# A nanobody against a DUF4258 domain: mutations and their predicted effects

## The target and its site

The target was a DUF4258 domain-containing protein from Bdellovibrionota, and the sequence used may be one domain of it.

Target sequence: MRREYQIKELRINGKVINKVIIDEHVDKHVDHIDDSLVLKIVTLLDGRDFTPIRNQDGFNYFATNINYECKCYKLVWLLENDYFYIGVITLFRDRRLE

The binder was a nanobody, a single antibody domain that reaches its target mostly through three loops, CDR1, CDR2 and CDR3. Its residues are numbered sequentially along the chain.

Starting nanobody: QVQLVESGGGLVQAGGSLRLSCAASGFTSSSLKVAWYRQAPGKEREWVAAIQGEEGDTRYADSVKGRFTISRDNAKNTVYLQMNSLKPEDTAVYYCNVKVFIRPGKYENYWGQGTQVTVSA

Folding the sequences together gives this model.
């Protein structure tokens, strides 16, 4: 079952997006990561431009380092060409960057 | 069992209008992404418009914005493409595509057989 959230409008790569879908395998119990934290991290993408690390089958994939509350996270995420939603593939704390 | 049936294509003079229909059966979710694509002779298939979600959010390719409107009638399980101010460059086979969301990065795709639209000068 996928986790789908309506969010405030974010501007990413010049596109307005207001929905987040979180992959079911995003671990909710490691490093206090839950959907609330994922959504907070995603809102920090607002107003920014990103370069995909990969394009495959109409999906643009991104990996972004985000500092939040004195911790460093890596967000792996995607956009489709029609920009209906932000897809979250994984989120983890990367202590190597702290 | 999923079936898609397109209709509404034909021959029309430039400046005219057509309405395409995509009747879908075998789907149980209103959260499907339904899109129209088109393919002109000698060209790659290109995306035209999409409608997604219970709210019916829509997106359009720049080449058709302001001229085409995608809409949905949930009672009939049918998606429409209203094409106004048609131009000869809109001539193509138009395909209905339904995407069933599996997970971020993966859809199950279903395609219709296509319906020919021909716009004469």
């Amino acid at each position: 079952m996928r986790r789908e959230y309506q969010i405030k409008e974010l501007r990413i790569n010049g596109k307005v997006i207001n929905k987040v879908i979180i992959d079911e395998h995003v671990d909710k119990h490691v490093d206090h990561i839950d959907d609330s934290l994922v959504l907070k991290i995603v809102t920090l993408l607002d107003g920014r431009d990103f370069t995909p690390i990969r394009n495959q089958d109409g999906f643009n994939y991104f990996a972004t380092n985000i500092n939040y509350e004195c911790k460093c996270y890596k967000l792996v995420w995607l956009l489709e060409n029609d920009y209906f939603y932000i897809g979250v593939i994984t989120l983890f704390r990367d202590r190597r960057l702290e | 069992q999923v079936q898609l049936v397109e209709s509404g294509g034909g021959l029309v003079q430039a400046g005219g209008s057509l309405r395409l229909s995509c009747a879908a059966s075998g789907f149980t979710s209103s959260s499907l992404k339904v899109a129209w694509y088109r393919q002109a002779p000698g060209k790659e298939r290109e995306w035209v418009a999409a409608i997604q979600g219970e709210e019916g959010d829509t997106r359009y390719a720049d080449s058709v914005k302001g001229r085409f409107t995608i809409s949905r009638d949930n009672a009939k399980n049918t998606v429409y493409l209203q094409m106004n101010s048609l131009k000869p460059e809109d001539t193509a086979v138009y395909y209905c595509n339904v995407k069933v969301f599996i997970r971020p990065g993966k859809y199950e795709n279903y395609w219709g057989q296509g319906t020919q639209v021909t716009v004469s000068a």

All structures and all effects on binding described here came from computer prediction, and none was measured at the bench.

The site on the target was mixed in character. Strand residues I21 and F59 offered greasy surface, with G87 beside them. E80, D23 and D82 brought negative charge, while R2 brought positive charge. Y83 and F84 added aromatic rings.

In the starting model, the binder's K33 in CDR1 formed salt bridges with the target's E80 and D82 and packed against F84. From CDR2, A50, Q52, D57 and R59 all met F84, and R59 also reached Y83. In CDR3, F101 lay against R2 and I21, P104 against I21, D23 and G87, and Y107 against F59 and E80, with a hydrogen bond to E80. W47, in the framework, touched D82.

Each candidate below carried two mutations relative to the best design so far, which I call the baseline. Because mutations came in pairs, an outcome belongs to the pair unless another candidate separates them.

## D57P and F101Y

This candidate changed D to P at position 57, in CDR2, and F to Y at position 101, in CDR3. The pair was predicted to be damaging, and the baseline stayed as it was.

In the baseline, D57 packed against the target's F84, and F101 covered R2 and I21. The model did not place the mutated binder reliably, so the new contacts cannot be read. One possible cost was the tyrosine's added hydroxyl, a polar group brought to a spot where a purely hydrophobic ring had sat beside I21.

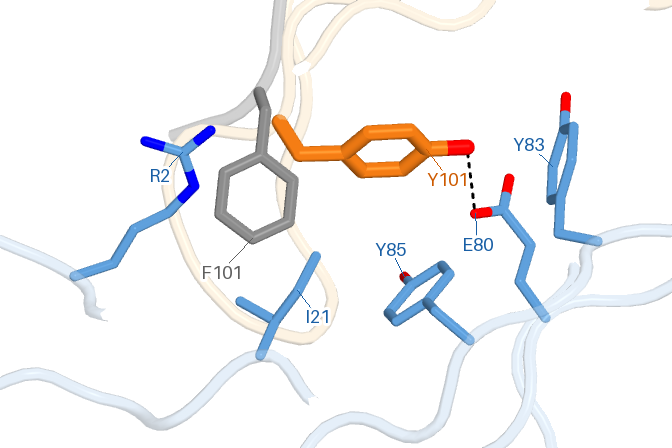
Close-up of F101Y, with the old side chain in gray, the new one in orange and target residues including R2, I21 and Y85 in blue. Only one of the repeated predictions is pictured each time, with dashes for its possible hydrogen bonds; a bond that most other predictions lack is treated as absent in the text.

## F101H and Y107P

Here F became H at position 101 and Y became P at position 107, both in CDR3. The candidate was predicted to destabilize the complex, and the baseline was kept.

F101 had rested on R2 and I21 of the target. Y107 had packed on F59 and E80 while hydrogen bonding to E80. No dependable pose emerged for the mutant. Proline has neither an aromatic ring nor a side-chain hydroxyl, so it could not have replaced what Y107 supplied, which probably contributed to the loss. The effect of histidine at 101 could not be separated from it.

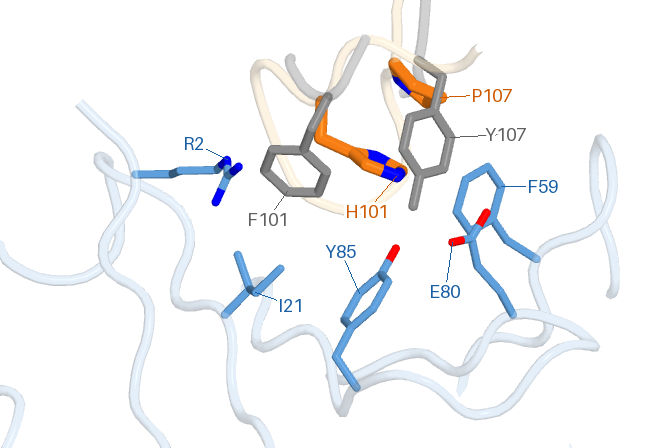
Close-up of F101H and Y107P, with target residues R2, I21, F59, E80 and Y85.

## D57Q and P104Y

The next pair was D to Q at position 57 in CDR2 and P to Y at position 104 in CDR3. It was predicted to be severely damaging, so the baseline carried on unchanged.

D57 had touched F84, and P104 had packed against the target's I21, D23 and G87. What replaced those contacts is unknown, since the prediction gave no trustworthy placement. Tyrosine is much larger than proline, and its bulk may not have fitted where P104 had sat. Glutamine at 57 could also have played a part.

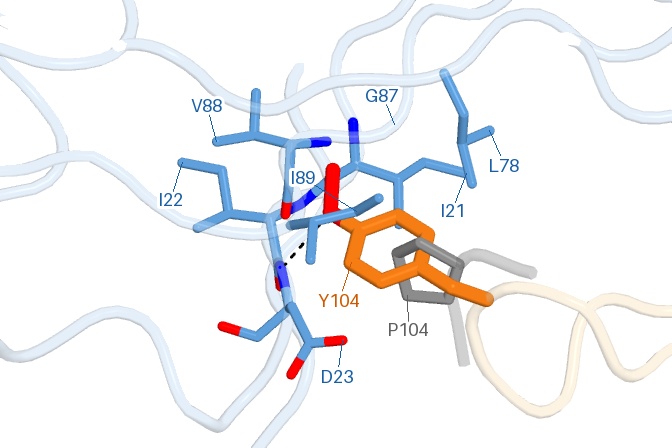
Close-up of P104Y, with target residues including I21, D23, L78, G87 and V88.

## K33P and Y107F

This candidate took K to P at position 33, in CDR1, and Y to F at position 107, in CDR3. The two together were predicted to be damaging. The baseline did not move.

K33 had been the binder's positive partner for E80 and D82, with its chain lying on F84. Y107 had also served E80, through a hydrogen bond, and had packed on F59. The mutant's own contacts were too uncertain to describe. Still, proline carries no charge and phenylalanine no hydroxyl, so both mutations removed chemistry that suited the acidic E80. That is a likely reason for the drop, though the share of each is unresolved.

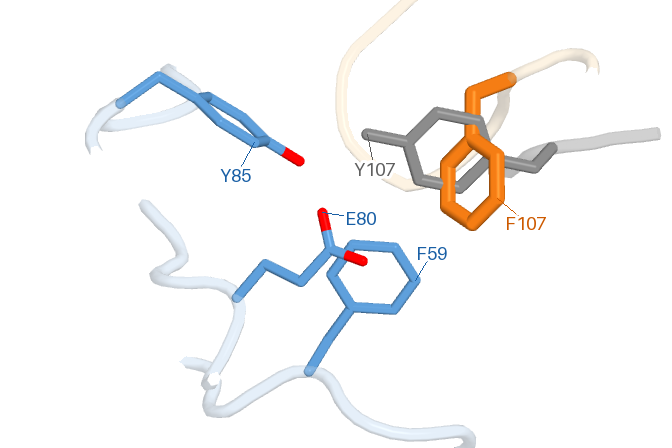
Close-up of Y107F, with target residues F59, E80 and Y85.

## T58L and R59F

Two neighbours in CDR2 changed here: T to L at position 58 and R to F at position 59. The candidate was predicted to destabilize the complex strongly, and the baseline held.

T58 had made only slight contact with the target's F84. R59 had done more, packing on both Y83 and F84. The model offered no reliable arrangement for the mutant. Phenylalanine could in principle stack with those rings, but it lacks arginine's charge and hydrogen-bonding groups, and that may have mattered beside a partly acidic surface. Leucine at 58 remained a possible contributor.

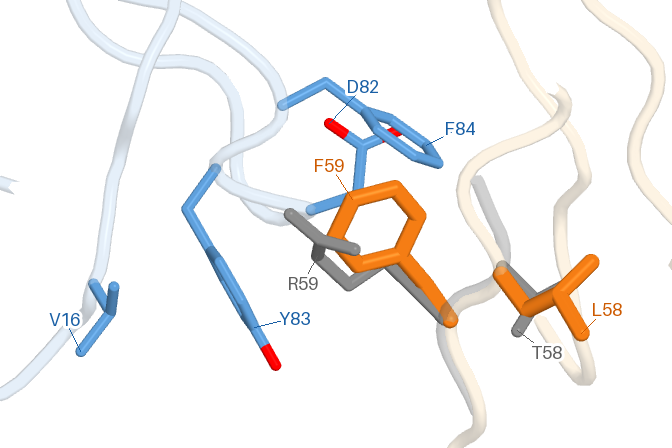
Close-up of R59F and T58L laid onto the earlier design's pose, with target residues V16, D82, Y83 and F84.

## P104F and K106F

In CDR3, P became F at position 104 and K became F at position 106. This was predicted to be highly damaging, and the baseline survived intact.

P104 had packed on I21, D23 and G87 of the target, whereas K106 had only grazed F59. The new binding pose could not be trusted. As with tyrosine at 104, a large aromatic ring had replaced a compact proline, so excess size is a reasonable suspicion. It is only a suspicion, because a second bulky ring arrived at 106 in the same candidate.

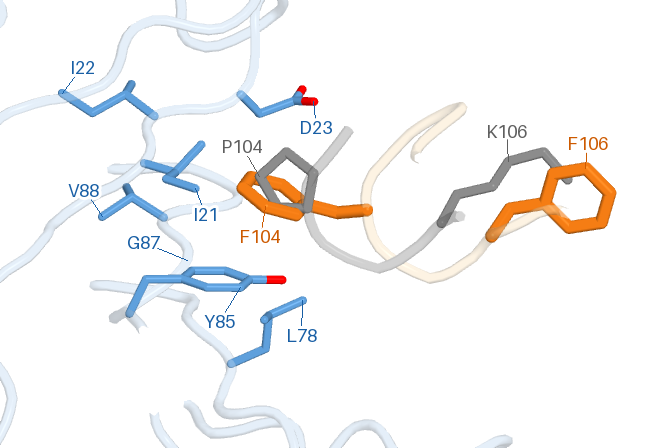
Close-up of P104F and K106F, with target residues including I21, D23, L78, Y85 and G87.

## Q52Y and T58A

This candidate brought two CDR2 mutations, Q to Y at position 52 and T to A at position 58. The pair was predicted to be advantageous, and it became the new baseline.

Q52 had packed on the target's F84. Y52 kept that contact in the model and added a hydrogen bond to R2. A58, like T58 before it, made only marginal contact with F84. Elsewhere, E55 gained a salt bridge with K19, R59 a hydrogen bond to the backbone of Y83, and Y107 a hydrogen bond to Y85, while P104 lost its packing on I21. Tyrosine combines an aromatic ring with a polar hydroxyl, which plausibly suited a patch holding both F84 and R2. The alanine was not tested alone, so its share is open.

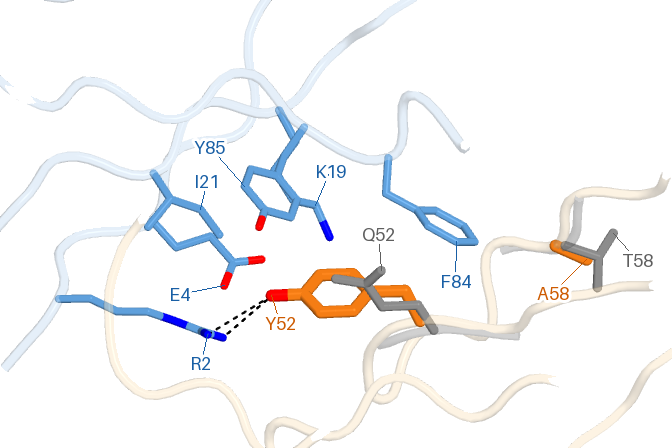
Close-up of Q52Y and T58A, with target residues including R2, K19, I21, F84 and Y85.

## Y52G and A58T

Against the updated baseline, this candidate changed Y to G at position 52 and A to T at position 58. It was predicted to be severely damaging, so Y52 and A58 stayed.

Y52 had hydrogen bonded to R2 and packed on F84, and A58 had sat at the edge of F84. No confident picture of the mutant interface was available. Glycine has no side chain beyond a hydrogen, so it could offer neither the ring nor the hydroxyl of tyrosine. That fits the predicted loss, although the threonine changed at the same time.

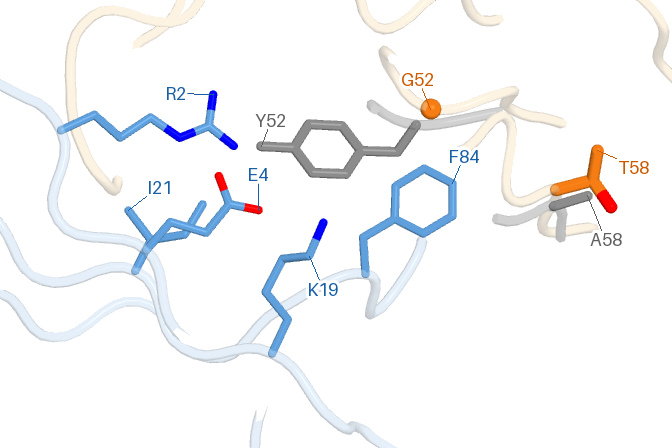
Close-up of Y52G and A58T, with target residues R2, E4, K19, I21 and F84.

## K33Y and G105K

K became Y at position 33 in CDR1, and G became K at position 105 in CDR3. The complex was predicted to be strongly destabilized, and the baseline remained.

K33 had held its salt bridges with E80 and D82 and its packing on F84. G105 had made light contact with the target's F59, Y61 and L78. The mutant could not be placed with any certainty. Tyrosine is neutral, so the positive charge facing two acids was gone from position 33, as it had been with proline. The new lysine at 105, near largely greasy residues, may have added its own cost.

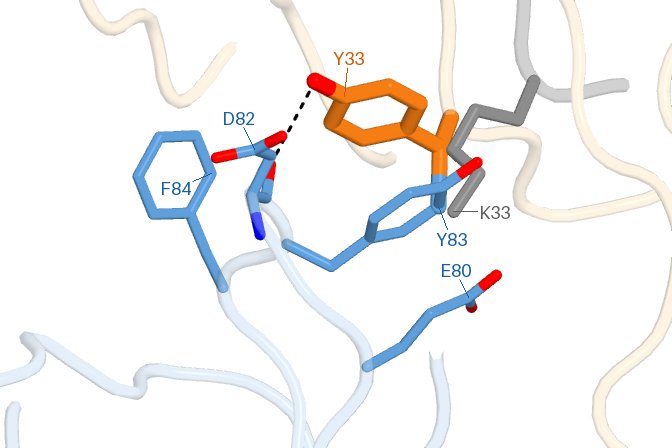
Close-up of K33Y, with target residues E80, D82, Y83 and F84.

## R59Y and F101W

This candidate paired R to Y at position 59, in CDR2, with F to W at position 101, in CDR3. Its predicted effect was badly damaging, and neither mutation was kept.

In the baseline, R59 hydrogen bonded to the backbone of the target's D82 and Y83 and packed on D82 and F84. F101 packed on R2, I21 and Y85. With no dependable pose for the mutant, only the lost chemistry can be discussed. Tyrosine lacks arginine's positive charge, which probably made it a poorer neighbour for D82. The larger ring at 101 was an equally untested suspect.

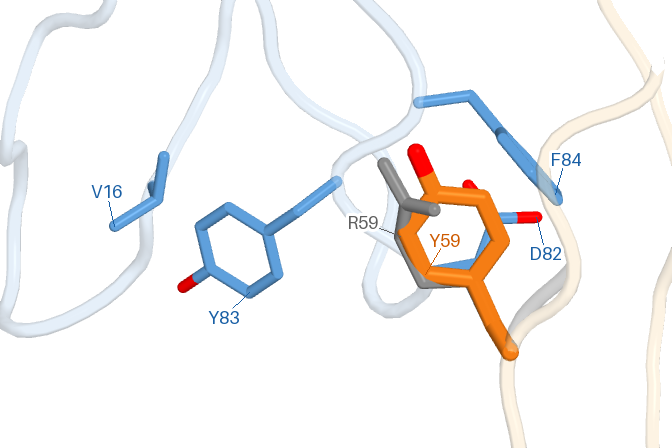
Close-up of R59Y laid onto the earlier design's pose, with target residues V16, D82, Y83 and F84.

## A50F and K106W

A changed to F at position 50 in CDR2, and K changed to W at position 106 in CDR3. The pair was predicted to be highly damaging. The baseline stood.

A50 was a small residue packed against F84, and K106 merely brushed F59. The model did not settle on a credible interface for the mutant. Both replacements were far bulkier, at least at position 50, where the original had been in direct contact. Crowding is therefore a fair inference, but neither mutation was isolated.

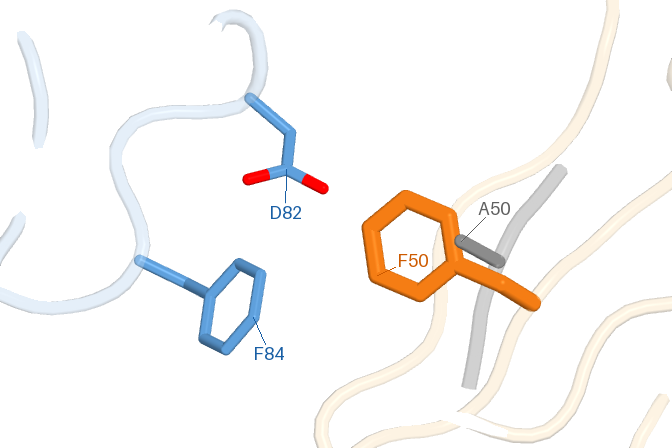
Close-up of A50F, with target residues D82 and F84.

## F101L and P104L

Two CDR3 positions became leucine together: F to L at 101 and P to L at 104. The candidate was predicted to stabilize the complex by a large margin, and it became the new baseline.

F101 had packed on R2, I21 and Y85 of the target. L101 instead made a hydrogen bond to R2 through its own backbone. P104 had packed on D23, L78 and G87, while L104 packed on I21, D23, G87, V88 and I89. The whole pose shifted. S31 gained a hydrogen bond to E4, Y52 gained one to D82, and K33 moved its packing from F84 to Y83. A50 and Y52 gave up F84 as well. Leucine is flexible and hydrophobic without an aromatic ring's breadth, which plausibly suited the greasy patch around I21, V88 and I89. The shift makes it impossible to credit either leucine alone.

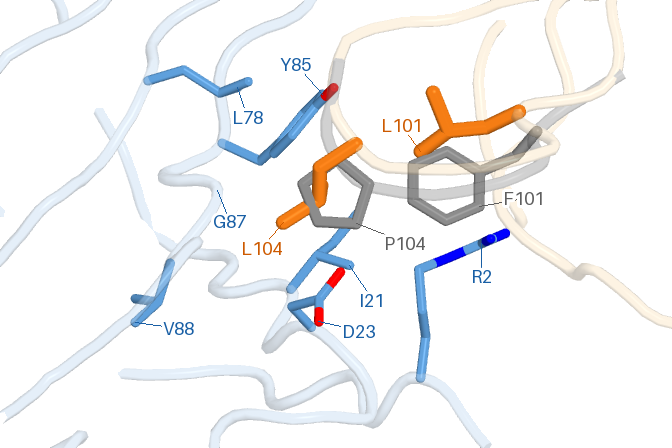
Close-up of P104L and F101L, with target residues including R2, I21, D23, G87 and V88.

## E54S and I102L

With the leucines in place, E became S at position 54 in CDR2 and I became L at position 102 in CDR3. This was predicted to be damaging, and the baseline was retained.

E54 had no lasting contact with the target, and neither did S54. I102 had hydrogen bonded to R2 through its backbone, and L102 did the same. The listed contacts therefore do not explain the result.

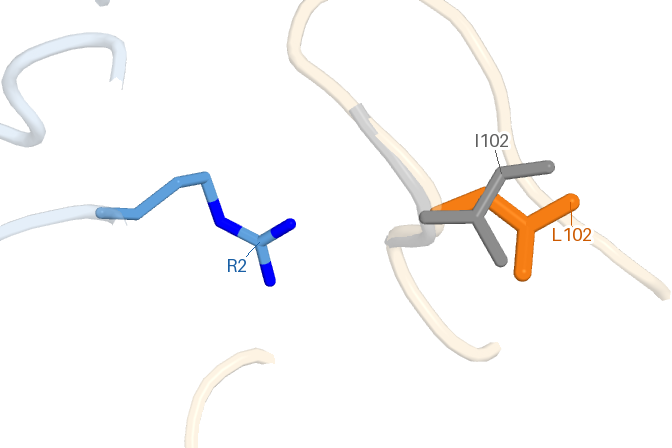
Close-up of I102L, with target residue R2.

## V34N and D57S

This candidate carried V to N at position 34, in CDR1, and D to S at position 57, in CDR2. It was predicted to destabilize the complex, and the baseline was not replaced.

Neither position had steady contact with the target before or after mutation. The visible change was at E55, a nearby CDR2 residue, which lost its salt bridge with K19 and its hydrogen bond and packing with Y83. Those losses fit the weaker prediction, but the contacts do not show which mutation led to them.

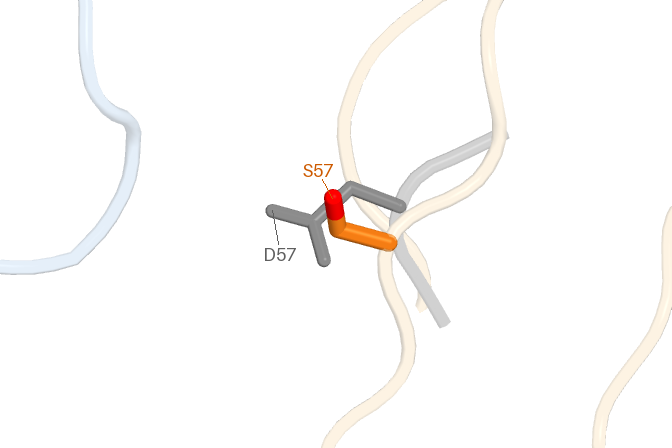
Close-up of D57S, with no target residue near enough to be drawn.

## V34N and I102L

Two mutations already seen in other company met here: V to N at position 34 and I to L at position 102. Together they were predicted to be severely damaging, and the baseline kept V34 and I102.

N34 made no steady contact with the target, and L102 preserved the backbone hydrogen bond to R2. The losses lay elsewhere: S31 let go of E4, Y52 of D82, and E55 of K19. Valine to asparagine puts a polar group in place of a hydrophobic one, which may have disturbed the binder itself. That is tentative, as both mutations had appeared only in pairs.

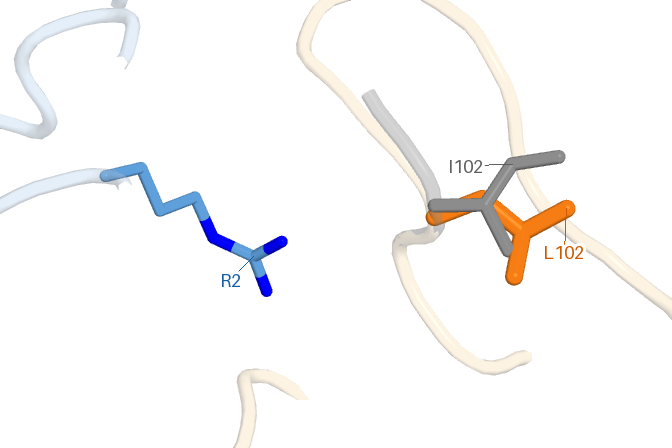
Close-up of I102L, with target residue R2.

## R59K and L104E

R became K at position 59 in CDR2, and L became E at position 104 in CDR3. The outcome was predicted to be strongly destabilizing, leaving the baseline in place.

R59 had hydrogen bonded to the backbone of the target's D82. L104 had packed on I21, D23, G87, V88 and I89. The mutant's contacts could not be assigned with confidence. Glutamate would have brought a negative charge to a mostly hydrophobic patch that also contained the negative D23, a likely penalty. Lysine preserved the charge at 59, but whether it could have stood in for arginine was hidden by the second mutation.

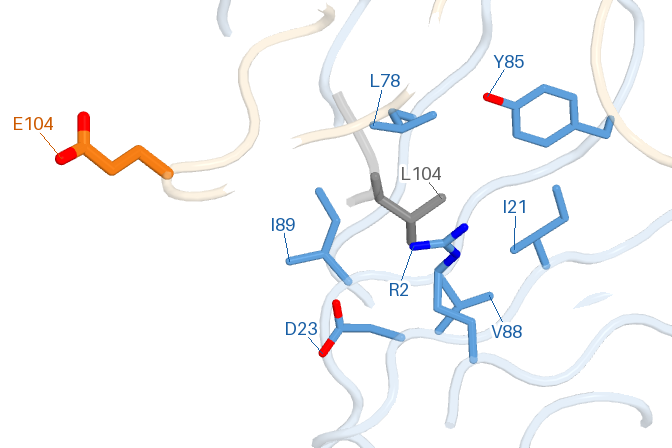
Close-up of L104E laid onto the earlier design's pose, with target residues including I21, D23, L78, V88 and I89.

## L101I and Y107F

In CDR3, L changed to I at position 101 and Y to F at position 107. Modest as they look, these mutations were predicted to be very damaging, and the baseline endured.

I101 kept the backbone hydrogen bond to R2 and also packed on it. F107 still lay on F59 and E80 but lost the hydrogen bond to E80. R59 gained packing on F84, while Y52 lost its hydrogen bond to D82 and E55 lost both its contacts with Y83. Phenylalanine's missing hydroxyl accounts for the lost bond to E80, and probably for some of the predicted damage. The contribution of isoleucine was not resolved.

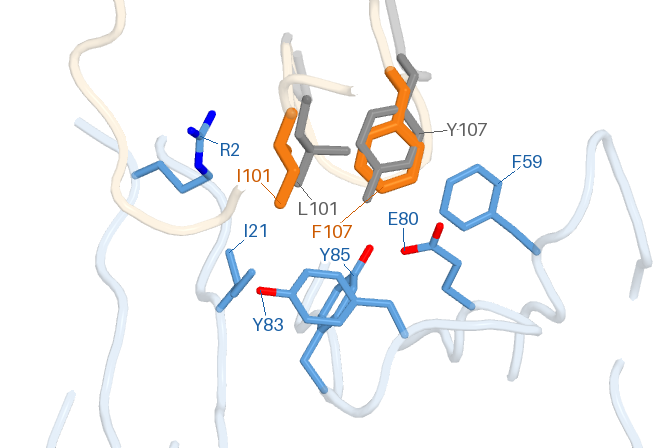
Close-up of Y107F and L101I, with target residues including R2, I21, F59, E80 and Y83.

## L101K and L104E

Both CDR3 leucines became charged, L to K at position 101 and L to E at position 104. The candidate was predicted to be severely damaging, and the leucines remained in the baseline.

L101 had contributed its backbone hydrogen bond to R2, and L104 its broad packing on I21, D23, G87, V88 and I89. No reliable pose replaced them. The lysine would have placed positive charge near the positive R2, and the glutamate negative charge near D23. Like charges repel, so this is a plausible source of the loss, without separating the two.

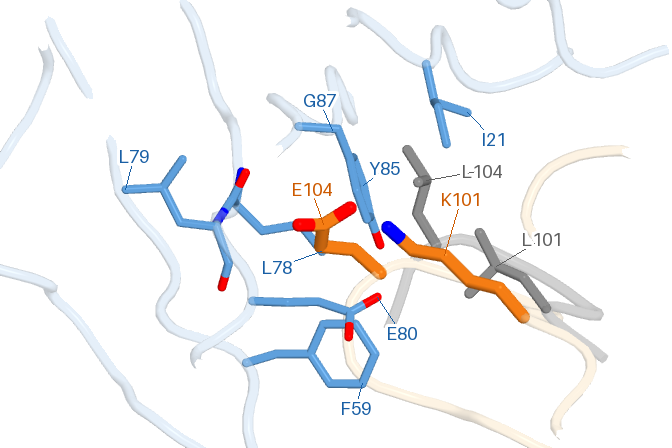
Close-up of L104E and L101K laid onto the earlier design's pose, with target residues including I21, F59, L78, E80 and G87.

## S31D and Y52Q

This candidate changed S to D at position 31, in CDR1, and Y to Q at position 52, in CDR2. It was predicted to be highly damaging, and the baseline was left unaltered.

S31 had hydrogen bonded to the target's E4. D31 instead put a negative charge close to that glutamate, though it also formed a salt bridge with K19. Y52 had hydrogen bonded to D82 and packed on D82 and Y83, whereas Q52 kept only the packing on Y83. E55 lost its salt bridge with K19 and its contacts with Y83. Repulsion between D31 and E4 probably hurt, but the loss of tyrosine at 52 came with it.

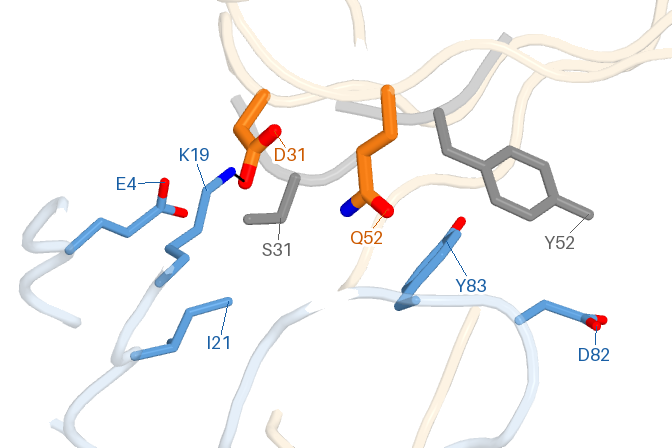
Close-up of Y52Q and S31D, with target residues E4, K19, I21, D82 and Y83.

## The design that emerged

The best design was the starting nanobody with Q52Y, T58A, F101L and P104L. It was predicted to form a far more favorable complex than the start, with moderate confidence in the interface.

Final nanobody: QVQLVESGGGLVQAGGSLRLSCAASGFTSSSLKVAWYRQAPGKEREWVAAIYGEEGDARYADSVKGRFTISRDNAKNTVYLQMNSLKPEDTAVYYCNVKVLIRLGKYENYWGQGTQVTVSA

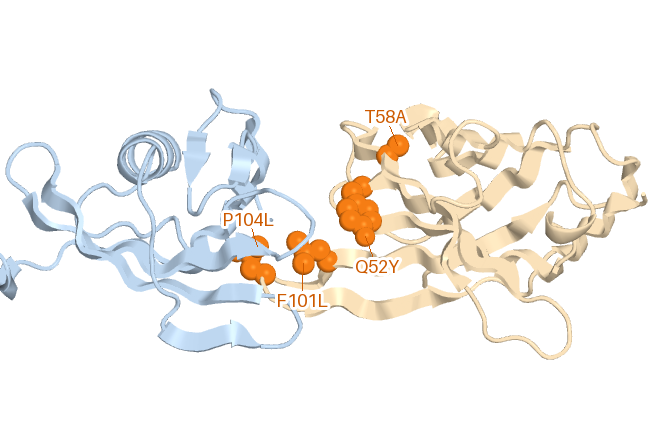
The whole final complex, with the target in pale blue, the binder in pale orange and the side chains that differ from the start as orange spheres.

## What this target wants from a binder

The predictions favored a binder that matched the site's mixture of acid, base and grease. At position 33, they favored a lysine facing E80 and D82. Both neutral replacements fared worse, though each had a partner mutation. At position 107, tyrosine was favored for packing on F59 and bonding to E80. Phenylalanine appeared in two losing pairs and proline in one.

Position 104 wanted a medium-sized hydrophobic side chain. Leucine appeared in the large predicted gain, while tyrosine, phenylalanine and glutamate all appeared in large losses. Bulky rings and negative charge are best avoided there. At 101, leucine was the best choice seen. Its modelled contact came from the backbone, so the case for its side chain is less clear.

In CDR2, tyrosine at 52 was favored over glutamine and glycine, and arginine at 59 over phenylalanine, tyrosine and lysine, always with a second mutation present. E55 deserves protection: its contacts with K19 or Y83 weakened in several losing candidates. In CDR1, the small polar serines at 29, 30 and 31 reached R2 and E4, and an added negative charge at 31 looked unwise near E4.

Finally, residues without direct contact were not free to change. Candidates altering positions 34, 54 and 57 were predicted to be worse, sometimes with no explanation in the contacts. For this target, the predictions favor keeping the charged and hydrogen-bonding anchors, filling the greasy patch with leucine, and testing mutations singly wherever pairs left the credit unsettled.